Biochemist: The target is a methylated-DNA-[protein]-cysteine S-methyltransferase DNA binding domain-containing protein from Lactobacillales.

Target sequence: MAEITENTKKILEVILNLKEGQVMSYRDVGALAGLPNGARQVSRILHSMSKKYELPWWRVVRSDRTIGLPEPAKSEQMELLKKEGISFTAQGKIIIEDELL

Starting binder sequence: QSLAAQLTTEEQDEDYYAALLFFGVIASSPESNKLEYARGFVRFFQERGWDVFLFLEDVKPDMEPEDYEEMVRLVREVLQ

Structure prediction before any mutation:
Amino acid sequence: MAEITENTKKILEVILNLKEGQVMSYRDVGALAGLPNGARQVSRILHSMSKKYELPWWRVVRSDRTIGLPEPAKSEQMELLKKEGISFTAQGKIIIEDELL
Amino acid sequence: QSLAAQLTTEEQDEDYYAALLFFGVIASSPESNKLEYARGFVRFFQERGWDVFLFLEDVKPDMEPEDYEEMVRLVREVLQ
Repeated sequence: MAEITENTKKILEVILNLKEGQVMSYRDVGALAGLPNGARQVSRILHSMSKKYELPWWRVVRSDRTIGLPEPAKSEQMELLKKEGISFTAQGKIIIEDELL
Repeated sequence: QSLAAQLTTEEQDEDYYAALLFFGVIASSPESNKLEYARGFVRFFQERGWDVFLFLEDVKPDMEPEDYEEMVRLVREVLQ
């Protein structure tokens, strides 16, 4: 049985607490989990555990509020976020709630 | 040295994080879509001058063996 470290538990909790319509960068997930340089650990957890824990992986984005995936996966992540009420500029940057009524 | 250890900029780090996420997306995708997604994946690495096989070695310990073998097969099919 693989043992889940305390750091992994904290990162999973942050990701699982992302709600519909919320996004967070890899860096900010790590920071909120108490790991200010934990973005790589976040990305490895998203890779290895998203299927098992049904993680809302599409809610984790780049620090510049863009999707870094190539097509066609980029469009798929965008559509998942759009279904949750997220809007994008023409340049593909996520519009944060202060810019909506 | 691993691909991840060679990357030094925040932009490169975040591209690497995107590659990890994309890899999980391919693994979860319907079989009919996997090859198209794998083409995008390989192009992503080629555009950056990154060795896709070094990346596969980086992620191998995190994967079930069957999933890893499938990804190696898809990458090789794209490159043929």

Structural biologist: Every structure and binding outcome here comes from computation rather than experiment.

Biochemist: Would the binder edit A18M change how it binds the target?

Structural biologist: Yes, it is predicted to bind more weakly. A18, in the binder's first helix, rests against target G68, and the mutant has no reliable docked position. Methionine may be too long to sit so near the target's backbone.

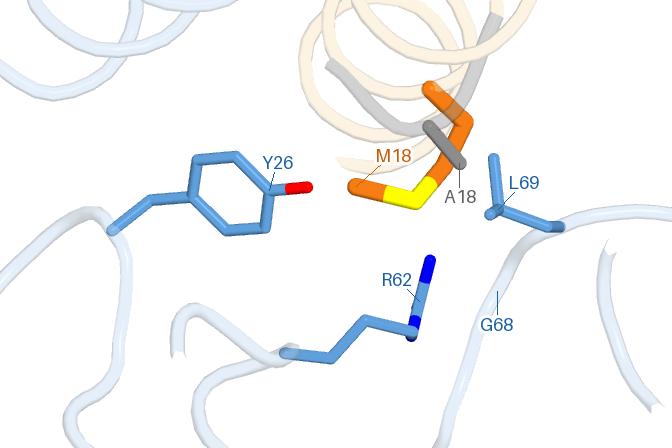
A18M near target Y26, R62, G68 and L69, with the old side chain gray, the new one orange and target residues blue. Dashes in these pictures mark polar contacts in a single prediction; the description keeps to bonds found in a majority of the models.

Biochemist: Stronger or weaker for E14W/Y17V/F22L/G24H?

Structural biologist: Weaker, by prediction. Originally, binder E14 forms a salt bridge with target R62, Y17 covers target Y26, A39, R40 and S43, F22 meets target P70 and A73, and G24 grazes target H47. The mutant cannot be placed confidently, and no single edit can be blamed.

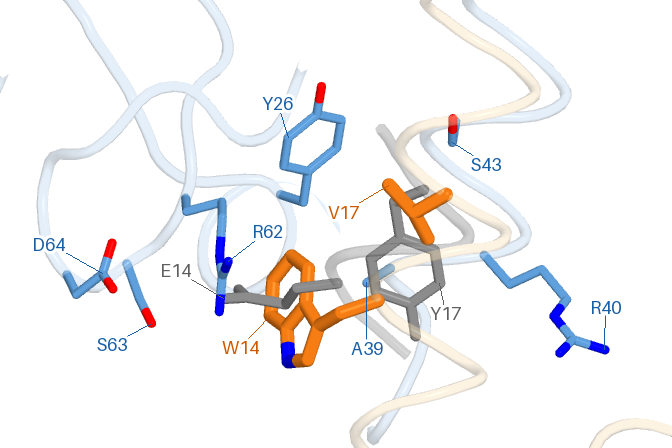
Y17V and E14W near target Y26, R40, S43 and R62.

Biochemist: Would E10W hurt the binder's grip?

Structural biologist: No, predicted binding holds steady, so the start remains the running best. Binder E10 loses its salt bridge to target R27, and tryptophan finds no lasting partner. New salt bridges from binder D58 to target R40 and R44 may compensate.

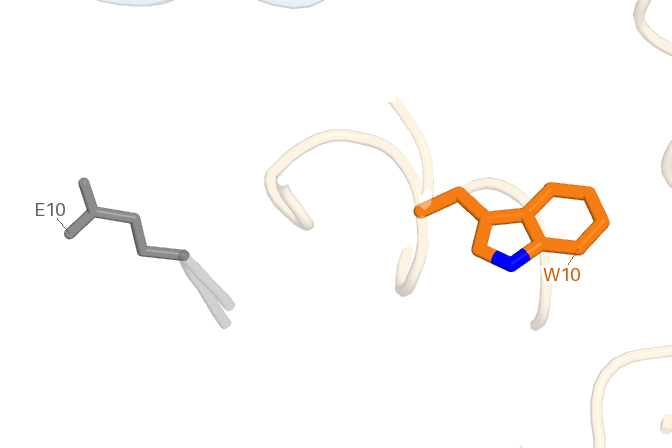
E10W, with the old binder laid onto the new pose and no target residue close enough to draw.

Biochemist: Give me a call on A18L/F23W: keep, cut or indifferent?

Structural biologist: Cut; predicted binding worsens. Binder A18 and F23 touch target G68 and H47 respectively, but the mutant settles into no dependable arrangement. Either larger side chain could be responsible.

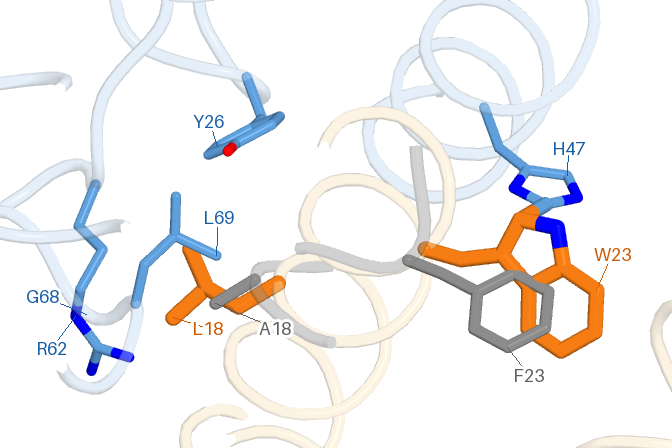
A18L and F23W near target H47, R62 and G68.

Biochemist: Would F23W/V59I bind any differently from the running best?

Structural biologist: Essentially no differently in the predictions, so neither edit stays. Binder W23 lies against target H47 as phenylalanine does, and binder I59 meets that histidine more fully than valine. Tolerance of W23 here points to A18L as the previous mutant's likelier problem.

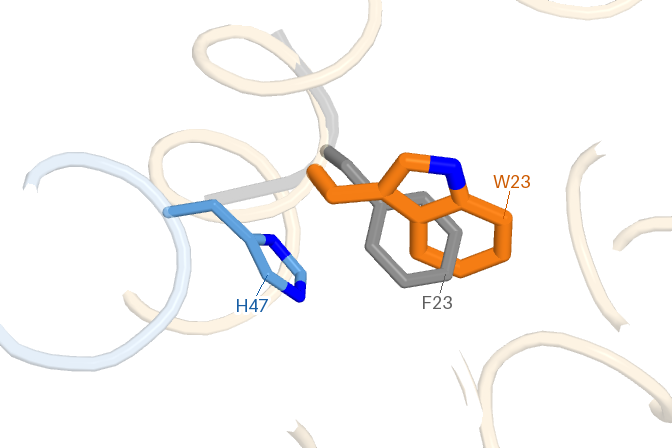
F23W beside target H47.

Biochemist: Pick the word for Y17D: stronger or weaker?

Structural biologist: Much stronger, as modelled, and it becomes the running best. Aspartate keeps tyrosine's contacts with target Y26, R40 and S43, adding a salt bridge to R40 and a hydrogen bond to S43. Binder Y16 also gains contact with target R40. A short carboxylate seems to suit this polar, positive patch better than an aromatic ring.

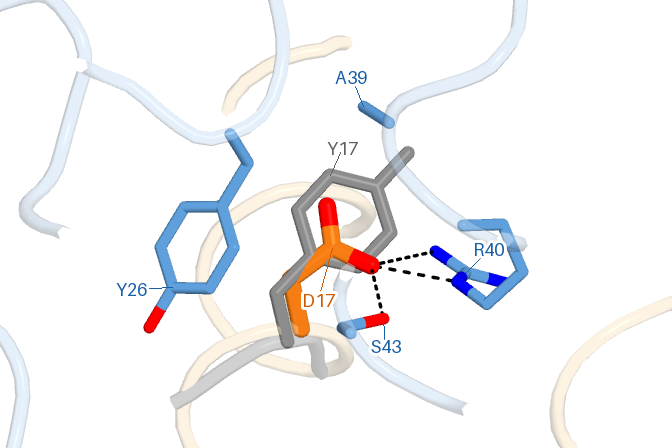
Y17D among target Y26, A39, R40 and S43.

Biochemist: Would E14R loosen the grip?

Structural biologist: Yes, predicted binding falls sharply. Binder E14 pairs with target R62 and hydrogen-bonds to target S63, whereas arginine puts a positive charge beside R62. Repulsion probably unsettles the neighbourhood, since the salt bridges from binder E10 and D15 vanish too.

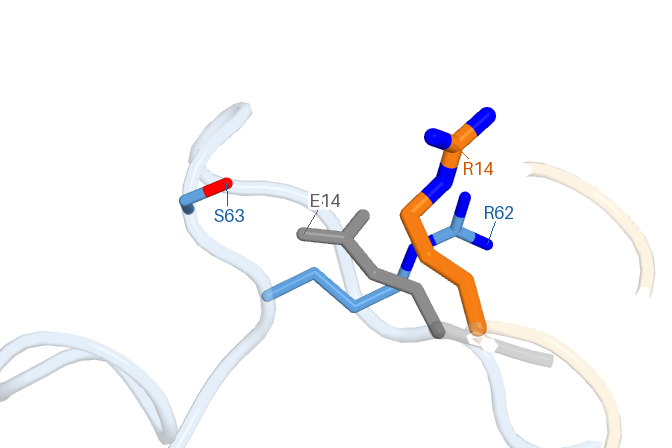
E14R beside target R62 and S63.

Biochemist: Keep, cut or indifferent for V25Y/D58Y?

Structural biologist: Cut; computed binding is far worse. Binder Y25 retains valine's contact with target W57 and adds a hydrogen bond to target E76. Binder Y58, however, merely leans on target R44, where aspartate makes a salt bridge and a backbone hydrogen bond. That loss may outweigh the gain.

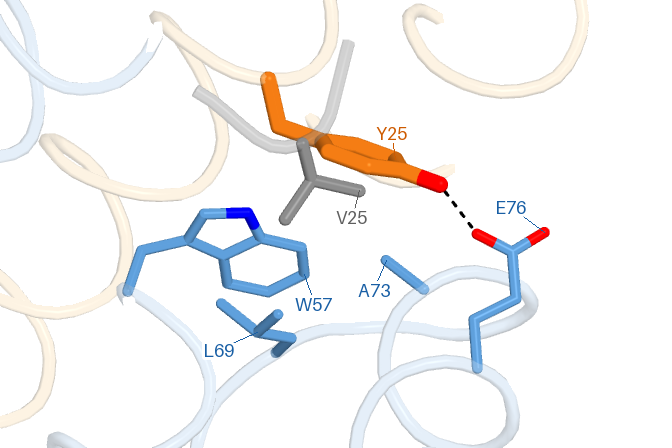
V25Y near target W57, A73 and E76.

Biochemist: Would A4Q/D13W/V25Y/G40N make any difference?

Structural biologist: Essentially none is predicted, and the running best stands. Binder Q4 only brushes the target, while W13 trades a salt bridge with target R40 for packing. Binder Y25 again bonds to target E76, and N40 to the backbone of target E71. Gains and losses may cancel, but Y25 looks tolerable, which casts suspicion on D58Y in the previous mutant.

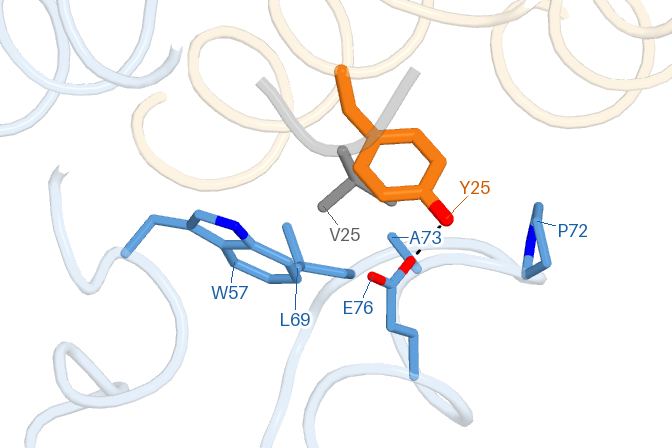
V25Y near target W57, P72, A73 and E76.

Biochemist: Is E14G/F44L stronger or weaker?

Structural biologist: Far weaker, by prediction. Glycine strips away binder E14's bonds to target R62 and S63, and leucine scarcely reaches target P70, where binder F44 rests its ring. Both losses could matter.

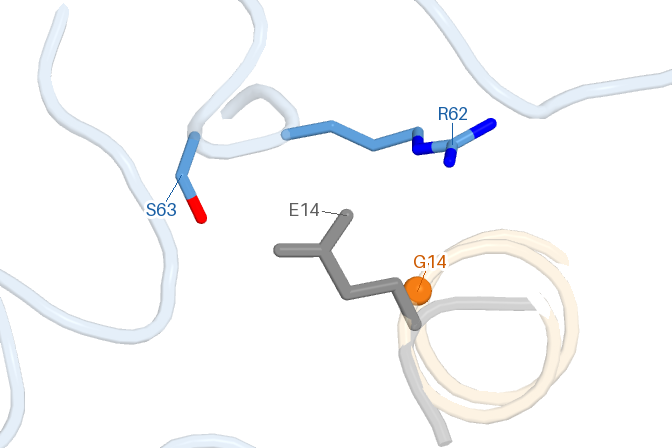
E14G beside target R62 and S63.

Biochemist: Would D13W/D15W/D17E/G40Y hurt binding?

Structural biologist: Yes, it is expected to weaken greatly. The edits remove the binder's acids at 13 and 15, partners of target R40 and R62, lengthen the acid at 17, and add bulk near target P70 and E71. With no trustworthy model of the complex, lost charge pairing is only a plausible cause.

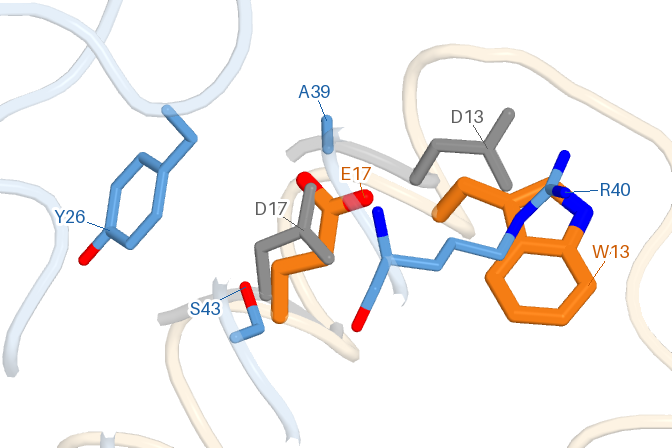
D17E and D13W near target Y26, R40 and S43.

Biochemist: What is your call on L21W?

Structural biologist: Cut; predicted binding drops steeply. Binder L21 nestles among target Y26, L46 and W57, and the tryptophan mutant finds no convincing fit. This hydrophobic pocket probably lacks room for a double ring.

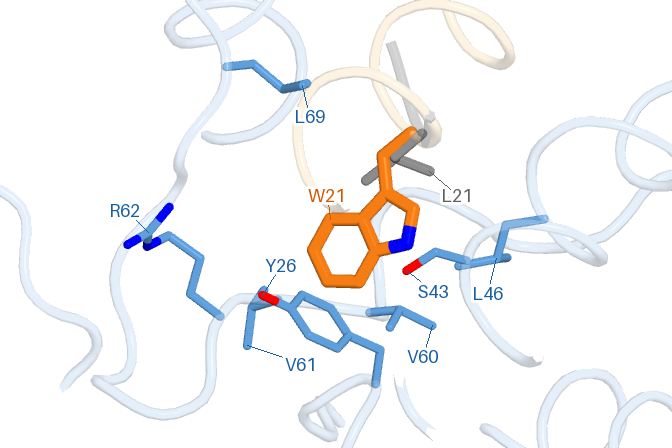
L21W near target Y26, L46, V60 and L69.

Biochemist: Would D13W/Y37V bind differently from the running best?

Structural biologist: Yes, more strongly in the predictions, and both edits carry forward. Binder W13 lies against target R40, whose salt bridge passes from binder D13 to E10. Binder V37 gives up tyrosine's packing on target P72 and A73 and its hydrogen bond to E76, while binder F23 and A27 reach target K51. The smaller residue may let the binder settle differently.

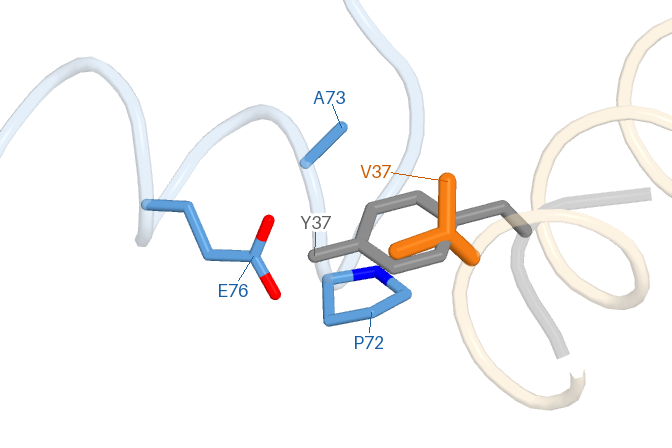
Y37V near target P72, A73 and E76.

Biochemist: Stronger or weaker with D17H/V25M/E36F/M63L?

Structural biologist: Much weaker, as computed, with no reliable placement. Histidine removes the carboxylate that binder D17 offers target R40 and S43, a likely cost. But the other edits alter residues facing target W57, P72 and H47, so the cause stays unresolved.

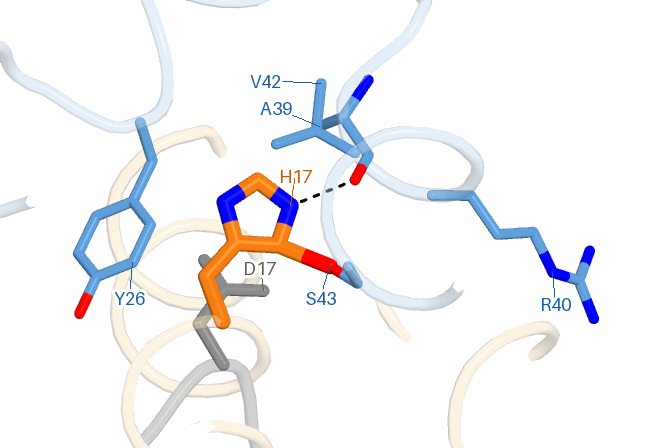
D17H near target Y26, R40 and S43.

Biochemist: Would W13T/L20Q/V59N/D67E hurt the grip?

Structural biologist: Yes, a large loss is predicted. Binder T13 hardly reaches target R40, and Q20 gains a hydrogen bond to target H47 but loses leucine's contact with R44. Binder N59 still touches target H47 without the former backbone bond, and E67 abandons target K51 for H47. The new hydrogen bonds apparently cannot repay the lost packing and salt bridges.

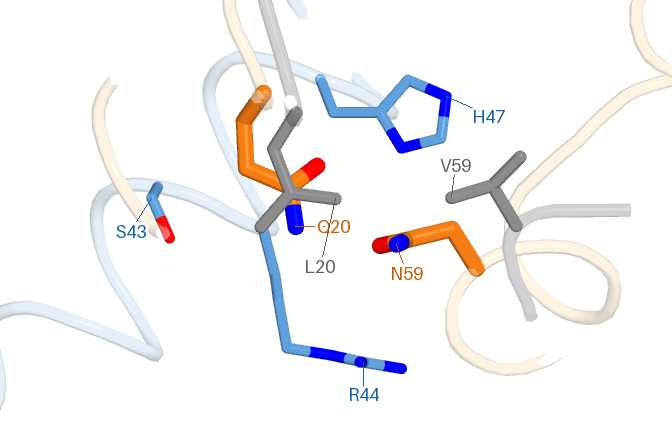
L20Q and V59N near target S43, R44 and H47.

Biochemist: Keep, cut or indifferent on V37Y?

Structural biologist: Cut; modelled binding is far worse. The restored tyrosine contacts target P72, A73 and E76 far more than valine does, hydrogen bond included, so its own contacts don't explain the result. Binder F23 and A27 lose target K51, hinting at a wider shift. With binder W13 present, this reversal isolates a preference for valine over tyrosine.

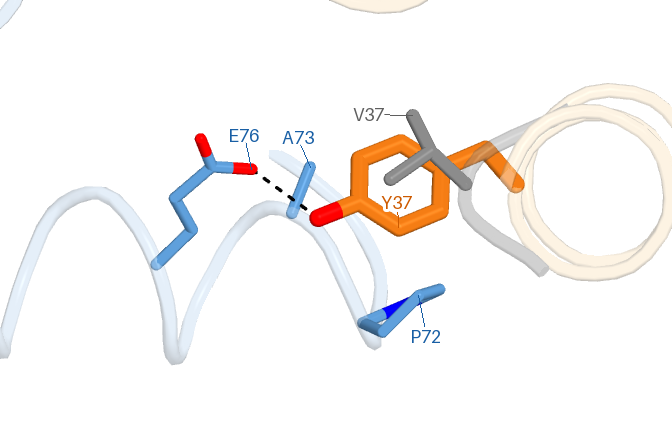
V37Y near target P72, A73 and E76.

Biochemist: Would A18D/F22L/V37L/M63S change binding?

Structural biologist: Yes, it is predicted to strengthen, making this the running best. Where alanine touches only target L69, binder D18 adds a salt bridge to target R62 and a hydrogen bond to Y26. Binder L22 gains packing on target P70, and L37 on target P72 and A73. Binder S63 replaces methionine's packing on target H47 with a hydrogen bond. Any of these could contribute.

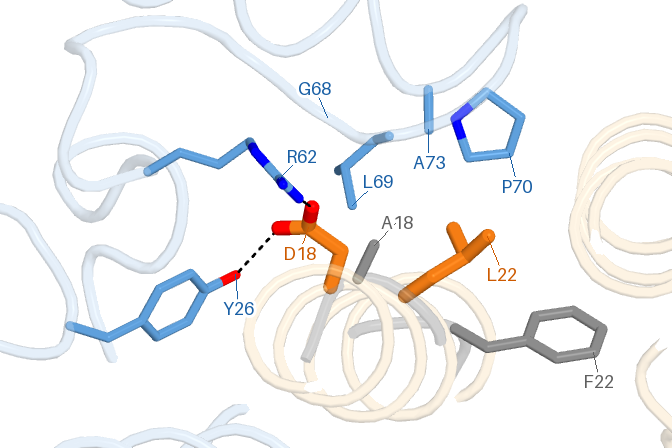
A18D and F22L near target Y26, R62, L69 and P70.

Biochemist: Which word fits D18L/L20D/E36Y/F44Y: stronger or weaker?

Structural biologist: Weaker, by a wide predicted margin. Binder L18 loses aspartate's bonds to target Y26 and R62. Binder D20 gains a salt bridge to target R44 but loses leucine's contact with S43, and the tyrosines keep the contacts with target P72 and P70. D18L is a reasonable suspect, given the earlier hydrophobic edits there, though it isn't isolated.

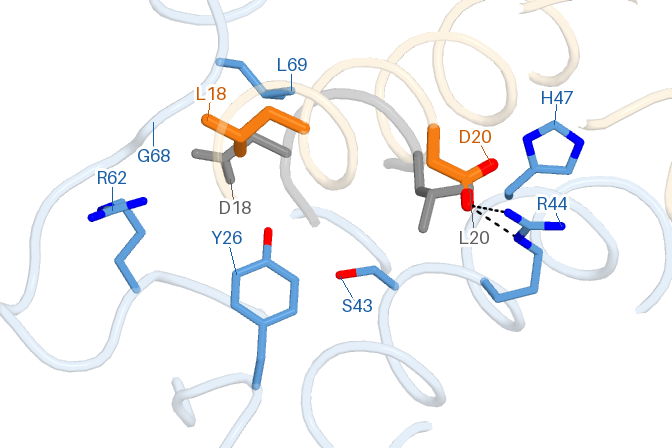
L20D and D18L near target Y26, R44, H47 and R62.

Biochemist: Would L20Q/A27Y/S28M/E36Y weaken the binder's hold?

Structural biologist: Yes, severely, according to the predictions, and no dependable complex emerges. Binder L20 normally lies across target S43, R44 and H47, binder A27 and S28 sit by target K51, and binder E36 meets target P72. Lost hydrophobic packing or crowding near K51 could be responsible.

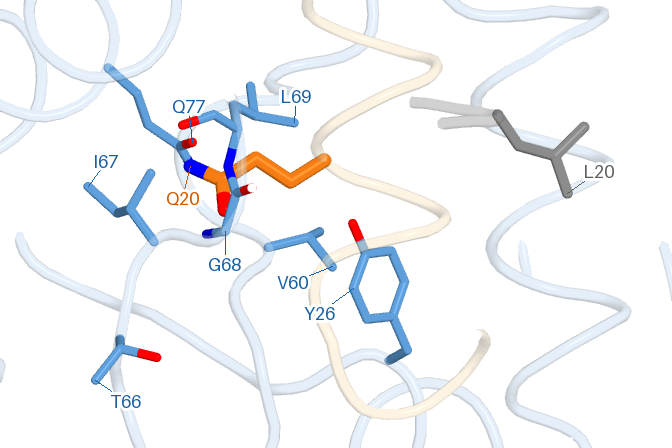
L20Q, with the mutant laid onto the earlier design's pose and target Y26, V60, G68 and L69 among the residues drawn.

Biochemist: Which design comes out best overall?

Structural biologist: The one carrying D13W/Y17D/A18D/F22L/Y37L/M63S relative to the start. Its predicted binding is far stronger, and its interface is modelled with confidence.

Final sequence: QSLAAQLTTEEQWEDYDDALLLFGVIASSPESNKLELARGFVRFFQERGWDVFLFLEDVKPDSEPEDYEEMVRLVREVLQ

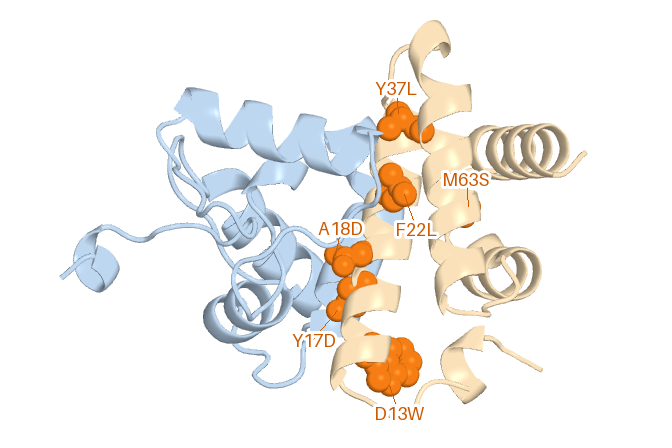
The final complex, with the target pale blue, the binder pale orange and side chains that differ from the start as orange spheres.

Biochemist: So what does this target want from a binder?

Structural biologist: The predictions favor a first helix that presents acids to the target's arginines: binder E10 and D17 toward target R40, and binder E14, D15 and D18 toward target R62. The aspartates at 17 and 18 also hydrogen-bond to target S43 and Y26. Farther along, binder D62 and D67 pair with target R44 and K51.

Beside those charges, they favor moderately sized hydrophobic side chains: binder L20 across target S43, R44 and H47, binder L21 and V25 against target W57, and binder L22, L37 and F44 along target P70 to A73.

They argue against a positive charge at binder position 14, tryptophan at 21 and, alongside W13, tyrosine at 37. Larger hydrophobic residues at 18 also fare poorly, as do polar replacements at 20, though those appear only with other edits.